Side-chain substitutions in a nanobody against a tautomerase-like protein

The target was a 4-oxalocrotonate tautomerase-like domain-containing protein from Actinomycetes, possibly one domain of it.

Target sequence: MPHLTVHVLEDDLVGREAELIEALTDAVVAVYGDWARDIVDVRLIGLPPGRWGIGGKPAQAPSPSVLFGIKEAAFGRPDAEDIVARLVSGVTDAIVAVFGEPVRSGVSVELVGSPAGRSGIGGVVITS

Starting nanobody (VHH) sequence: EVQLLESGGGEVQPGGSLRLSCAASGFTFSRYYMSWYRQAPGKQREWVSTINKKGNTYYAESVKGRFTISRDNAKNTLYLQMSSLRAEDTAVYYCATALSIDFIDLEAFYDYWGQGTLVTVKP

In silico complex, binder last:
């Protein structure tokens, strides 16, 4: 199941939570299909001042970052390169739509694949 | 041990109907996505339909309006009601299950598969 963990400064996030969740959900659905709308999992983690370090110092204006969890087998699809490009672009565009164009160059999106046998739901290991 | 056992296949005339069943055991049926796939001779296996844990249904374009997927969680049974059958529907039909999926139409995401039941639609 597609699951997104978003790190963003709390001061940038406040008041934009619902808009961001909707924009990210729409971006994922555009690639996965409408069936996915009910299951896209978006978690927002707002960091308070001083809790985001870059280069050994508290960052002044870091762009949001996204860890995108997906099943590893997705990378074996014949169209996997297109899917990855569309996910990276769409998620980046969703973040930019909420926070503005200046954040674009710093937005990171990392796709993390879970292999068969290395994840579980409700105490049951996922074998695919 | 997880088992999926399809039944209800057979020979029909064009325009006819069949109802396939898939009896499931060895897992908590209500927590799983259930899907039908089919494989015609000499072709790759293709997705037919999915029903999610809440009972929402999804169909391949080629079967939309003709096939109906359903589930009975009390009986641990998945169904496929097929109507207006055509020669191109001739295939072995498989049920498959997944606890979690990223794409409903990619067979690599399904944890367990049945042995299949043959449906033949005469030309």

The site comprised the target's N-terminal Met1, a strand bearing Ile70 and Lys71, helical residues including Tyr32, Trp35 and Ala74, and loops carrying Arg77 and Ile121 through Ser128. The binder engaged it mainly through CDR3. Numbering is sequential along each chain rather than by an antibody scheme.

Nothing was measured in a laboratory; every structure and outcome was computed.

Step 1. As a result of Asp102Asn, predicted affinity dropped sharply. This CDR3 aspartate had hydrogen-bonded to the target's Tyr32 and the backbones of Met1 and Lys71, while resting against Ile70. The variant could not be placed reliably. Asparagine is similar in size but neutral, with a donor replacing one acceptor, so the site probably favored a carboxylate. The starting design remained the running best.

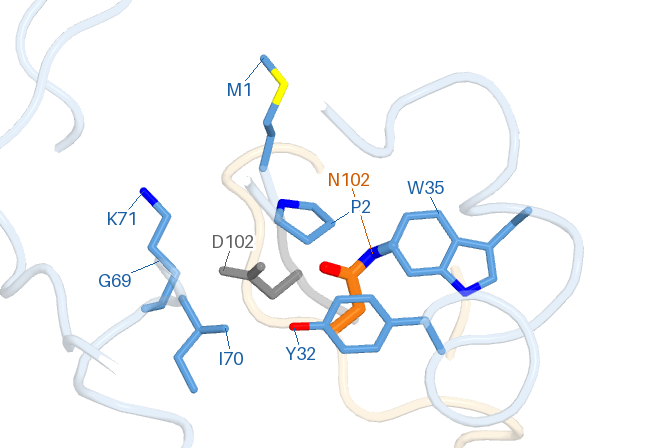
Asp102Asn is shown with the old side chain gray, the new one orange, and target residues including Met1, Tyr32 and Lys71 blue. The close-ups each come from a single predicted structure, whose polar contacts are dashed; only those that persist from model to model count as bonds in the text.

Step 2. If tested, Arg31Thr + Leu99Tyr was expected to come out far behind the running best. In CDR1, Arg31 had hydrogen-bonded to the backbone of target Gly122; in CDR3, Leu99 had lain against target Ile121 and Val124. No dependable complex emerged. Lost reach at one position or added bulk at the other might have been responsible, and both substitutions were discarded.

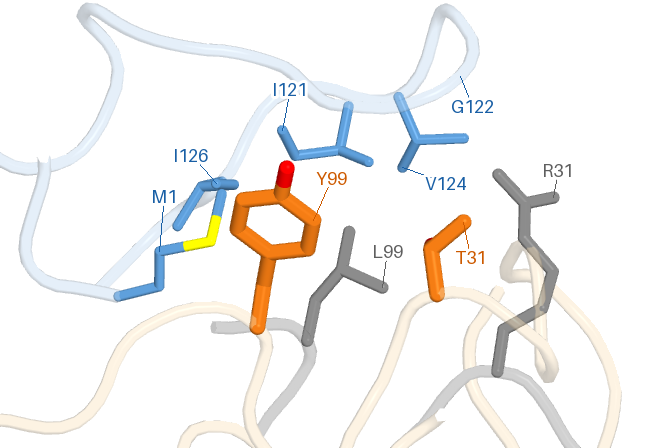
Arg31Thr + Leu99Tyr is shown with target Ile121, Gly122 and Val124.

Step 3. Tyr112Arg on the binder sent predicted binding far below the running best and was dropped. This tyrosine, at the end of CDR3, had only grazed target Thr127, yet the variant had no credible placement. So small a contact did not explain the loss.

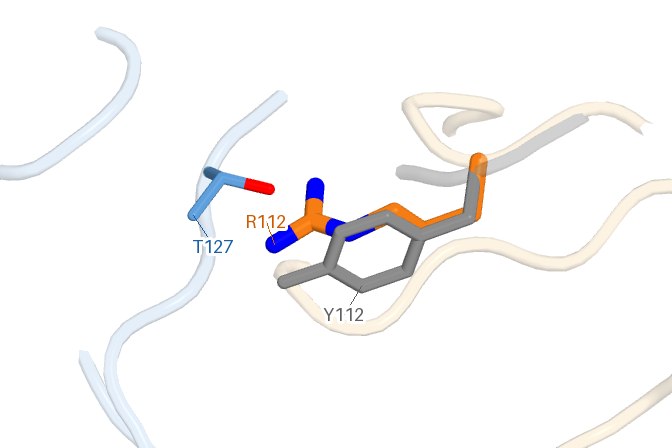
Tyr112Arg is overlaid on the earlier pose with target Thr127.

Step 4. With Ser100Val + Ile101Trp, modelled affinity fell steeply. In CDR3, Ser100 had hydrogen-bonded to target Met1 and Lys71, while Ile101 had paired backbones with target Met1 and touched target Trp35. The binding mode became uncertain, perhaps through loss of the hydroxyl or crowding by the indole. Neither substitution was kept.

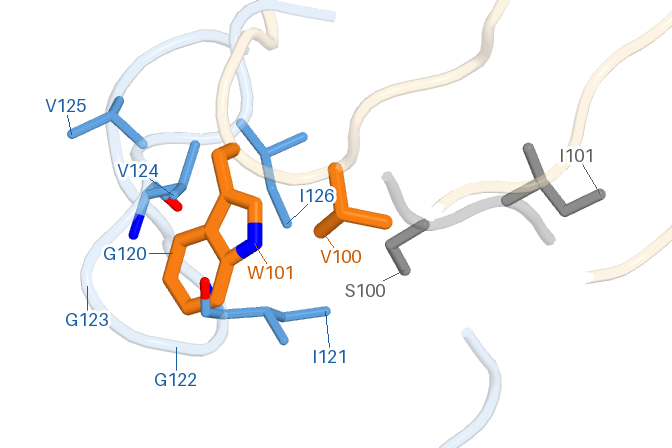
Ser100Val + Ile101Trp is overlaid on the earlier pose with target Gly120 through Ile126.

Step 5. The Tyr33Phe variant outperformed the running best in the prediction and replaced it. The CDR1 tyrosine had merely brushed target Ile39, whereas phenylalanine packed against target Met1. Removing the hydroxyl plausibly let the ring settle against that nonpolar side chain.

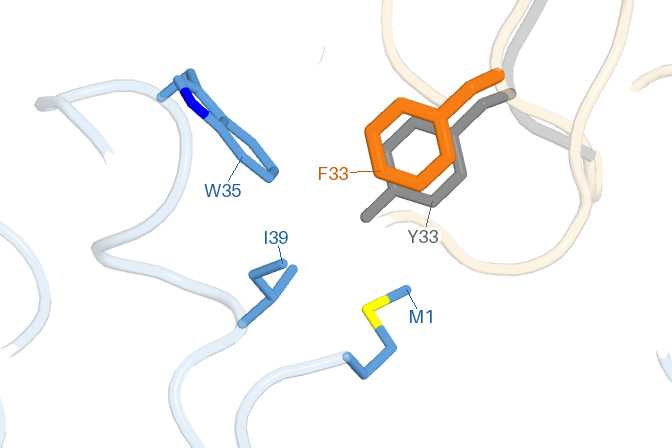
Tyr33Phe is shown with target Met1, Trp35 and Ile39.

Step 6. Benchmarked against the running best, Arg31Glu ranked far lower for predicted binding. Binder Arg31 had by now been hydrogen-bonding to the backbone of target Ile121, and the variant lacked a trustworthy pose. Glutamate is shorter and cannot donate to a backbone carbonyl, which may account for the loss. Arginine stayed.

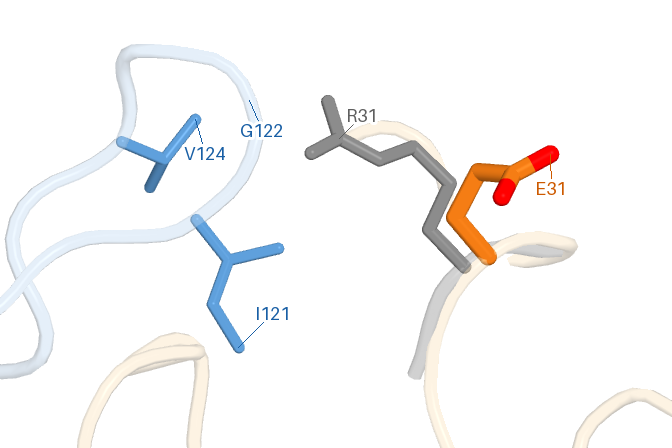
Arg31Glu is overlaid on the earlier pose with target Ile121, Gly122 and Val124.

Step 7. As a result of Phe103Val, much predicted affinity was lost. The CDR3 ring had nestled among target Tyr32, Ala74, Arg77 and Ile83. Valine, probably too small to span that pocket, gave no reliable complex and was rejected.

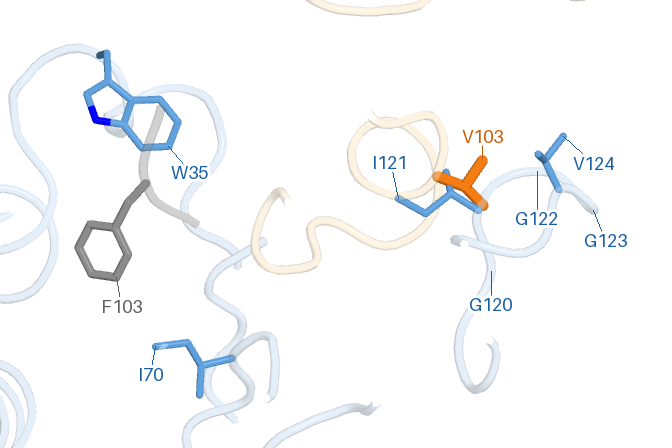
Phe103Val is overlaid on the earlier pose with target Trp35, Ile70 and Ile121.

Step 8. Ile101Val + Ile104Trp was predicted to finish far behind the running best. Both CDR3 isoleucines had leaned on target Trp35, and the variant could not be positioned with confidence. Shrinking one while enlarging the other may have spoiled their shared fit, though the effects were not separated. Both isoleucines were retained.

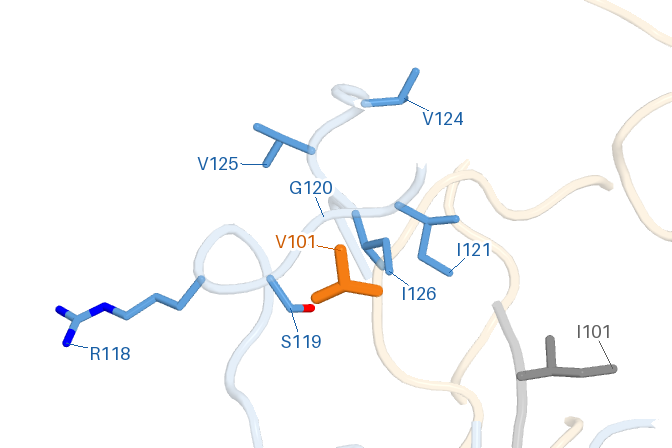
Ile101Val is overlaid on the earlier pose with target Arg118, Ile121 and Ile126.

Step 9. Ile104Leu on the binder took computed binding far down and was discarded. Isoleucine had contacted target Trp35; with leucine the pose was unresolved. Since the two are isomers, the position of the branch seemed to matter beyond size or hydrophobicity.

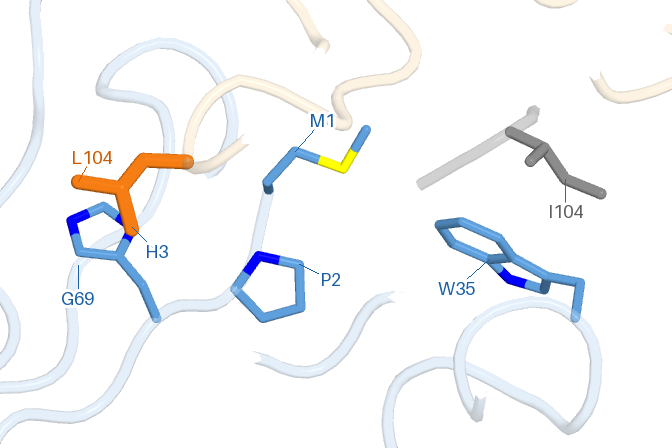
Ile104Leu is overlaid on the earlier pose with target Met1, Pro2 and Trp35.

Step 10. With Phe103Leu, predicted affinity fell heavily. No convincing arrangement replaced the ring's contacts with target Tyr32, Ala74, Arg77 and Ile83. Taken with the valine result, this suggested that the pocket needed a broad aromatic face, and phenylalanine stayed.

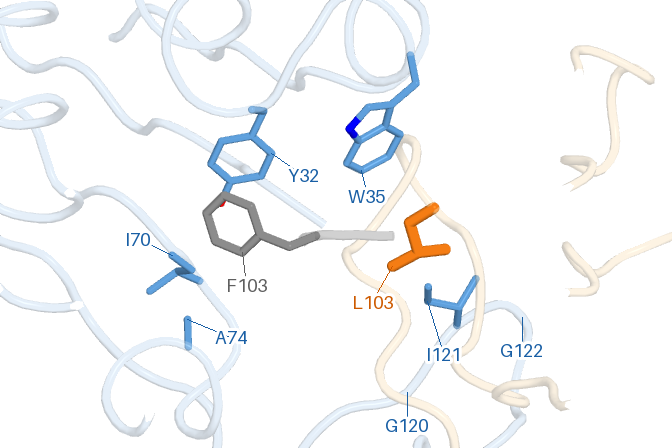
Phe103Leu is overlaid on the earlier pose with target Tyr32, Trp35 and Ala74.

Step 11. The Phe109Glu variant was computed to outperform the running best and was carried forward. The CDR3 phenylalanine had covered target Lys71, Ala73 and Ala74. Glutamate gave up the alanines but still lay along Lys71, adding a salt bridge and a backbone hydrogen bond to it while keeping the backbone bond to target Ser128. A flexible, polar side chain apparently suited the lysine's surroundings.

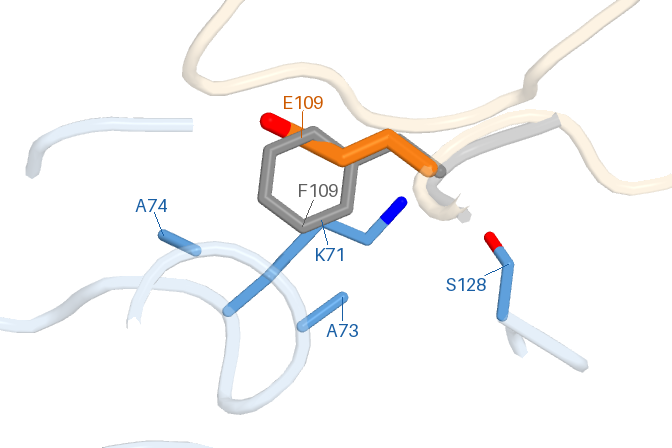
Phe109Glu is shown with target Lys71, Ala73, Ala74 and Ser128.

Step 12. Compared with the running best, Ser100Trp ranked lower for predicted binding and was not adopted. Tryptophan preserved serine's hydrogen bonds and its contact with target Ile126, and spread over target Met1, His3, Gly69, Ile70, Lys71 and Ser114. However, binder Asp102 lost both its hydrogen bond and its packing with target Met1. The added surface evidently came at the expense of a more valuable neighboring interaction.

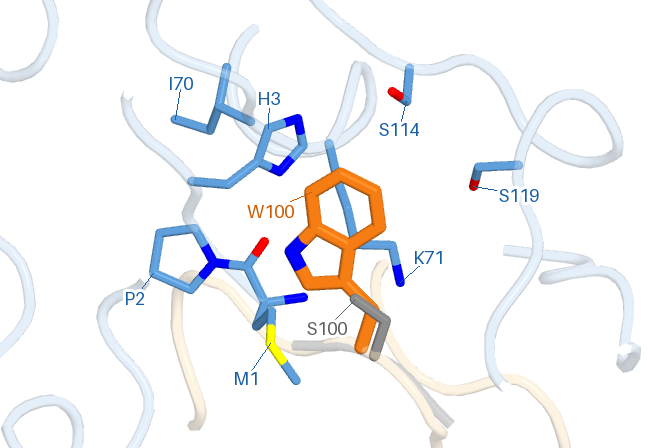
Ser100Trp is shown with target Met1, His3, Lys71 and Ser114.

Step 13. As a result of Ile101Met, predicted affinity was essentially neither gained nor lost. Methionine, also nonpolar, reproduced the backbone pairing with target Met1 and the contact with target Trp35. The salt bridge from binder Glu109 to target Lys71 disappeared, hinting that it was dispensable. The running best was unchanged.

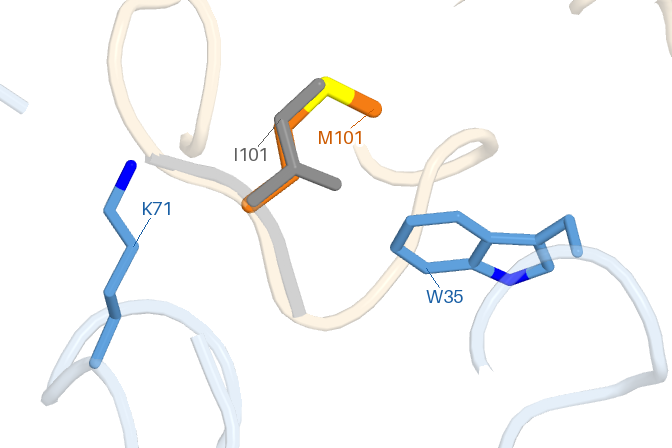
Ile101Met is shown with target Trp35 and Lys71.

Step 14. If tested, Tyr58Ile + Ile101Trp was expected to trail the running best by a wide margin. Binder Tyr58, in CDR2, and Ile101 had both rested on target Trp35, and the variant found no well-defined pose. Ile101Trp had also featured in step 4, casting suspicion on its bulk, but neither step isolated it. The pair was dropped.

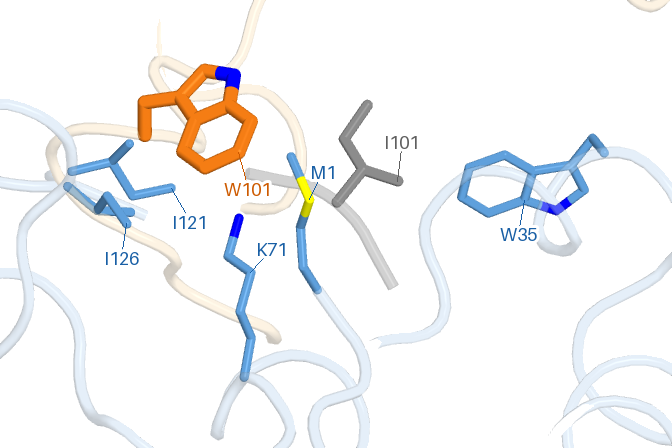
Ile101Trp is overlaid on the earlier pose with target Met1, Trp35 and Lys71.

Step 15. Glu109Asp on the binder lowered modelled binding, so glutamate stayed. Aspartate kept the salt bridge to target Lys71 and the backbone hydrogen bonds to target Lys71 and Ser128, but no longer packed along the lysine. Charge alone therefore seemed insufficient, and glutamate's extra methylene probably helped.

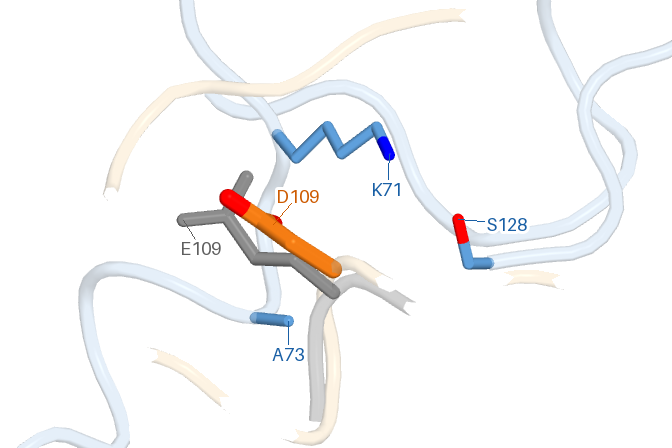
Glu109Asp is shown with target Lys71, Ala73 and Ser128.

Step 16. With Leu99Trp, computed affinity fell drastically. Leucine had fitted against the aliphatic patch of target Ile121, Val124 and Ile126, while the variant's placement was unreliable. A large ring was probably too bulky here, consistent with the pair containing tyrosine in step 2. Leucine was kept.

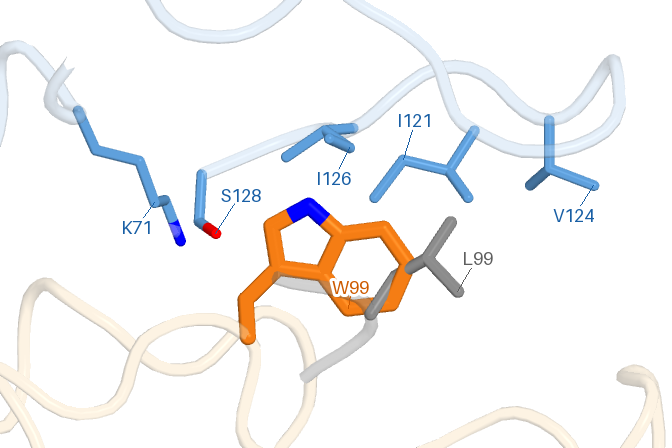
Leu99Trp is overlaid on the earlier pose with target Ile121, Val124 and Ile126.

Step 17. The Ile101Leu + Leu106Phe pair outperformed the running best in predicted binding and was adopted. Binder Leu101 kept the backbone pairing with target Met1 but lost contact with target Trp35. Further along CDR3, Phe106 retained leucine's contact with target Arg77 and also reached target Gly76. Aromatic rings often lie well against arginine and exposed backbone, but neither substitution could be credited alone.

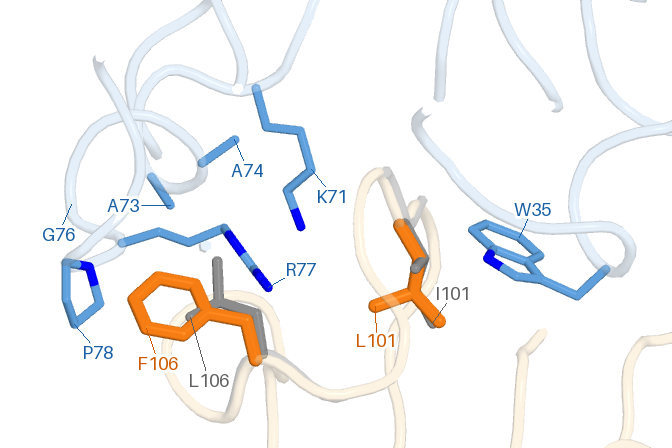
Ile101Leu + Leu106Phe is shown with target Trp35, Gly76 and Arg77.

The best design overall carried Tyr33Phe + Ile101Leu + Leu106Phe + Phe109Glu. It ranked far above the start in predicted binding, with a confidently modelled interface.

Final sequence: EVQLLESGGGEVQPGGSLRLSCAASGFTFSRYFMSWYRQAPGKQREWVSTINKKGNTYYAESVKGRFTISRDNAKNTLYLQMSSLRAEDTAVYYCATALSLDFIDFEAEYDYWGQGTLVTVKP

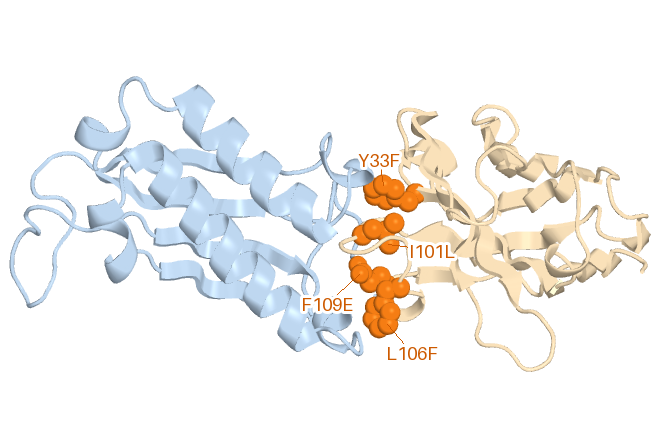
The final complex is shown with the target pale blue, the binder pale orange, and side chains differing from the start as orange spheres.

The predictions favored a closely fitted CDR3 core: a carboxylate at binder position 102 for target Met1, Tyr32 and Lys71; an aromatic ring at 103 for the adjoining pocket; isoleucine at 104 against target Trp35; and leucine at 99 on the aliphatic patch. Small serine suited position 100, while 101 accommodated medium nonpolar side chains that preserved its backbone bond to target Met1.

Around that core, they favored binder Arg31 reaching the target backbone, Phe33 against target Met1 and Trp35, and, in company with Leu101, Phe106 against target Gly76 and Arg77. Glutamate was preferred at 109, although the final model retained only its backbone hydrogen bonds. That model also linked binder Asn56 to target Asp38, binder Asp105 to target Arg77, and binder Asp111 to target Thr127 and Ser128, but these positions were never varied.

The predictions argued against neutralizing binder position 102, reversing the charge at 31, shrinking 103, shortening the glutamate at 109, moving the branch at 104, placing tryptophan at 99 or 100, or putting arginine at 112.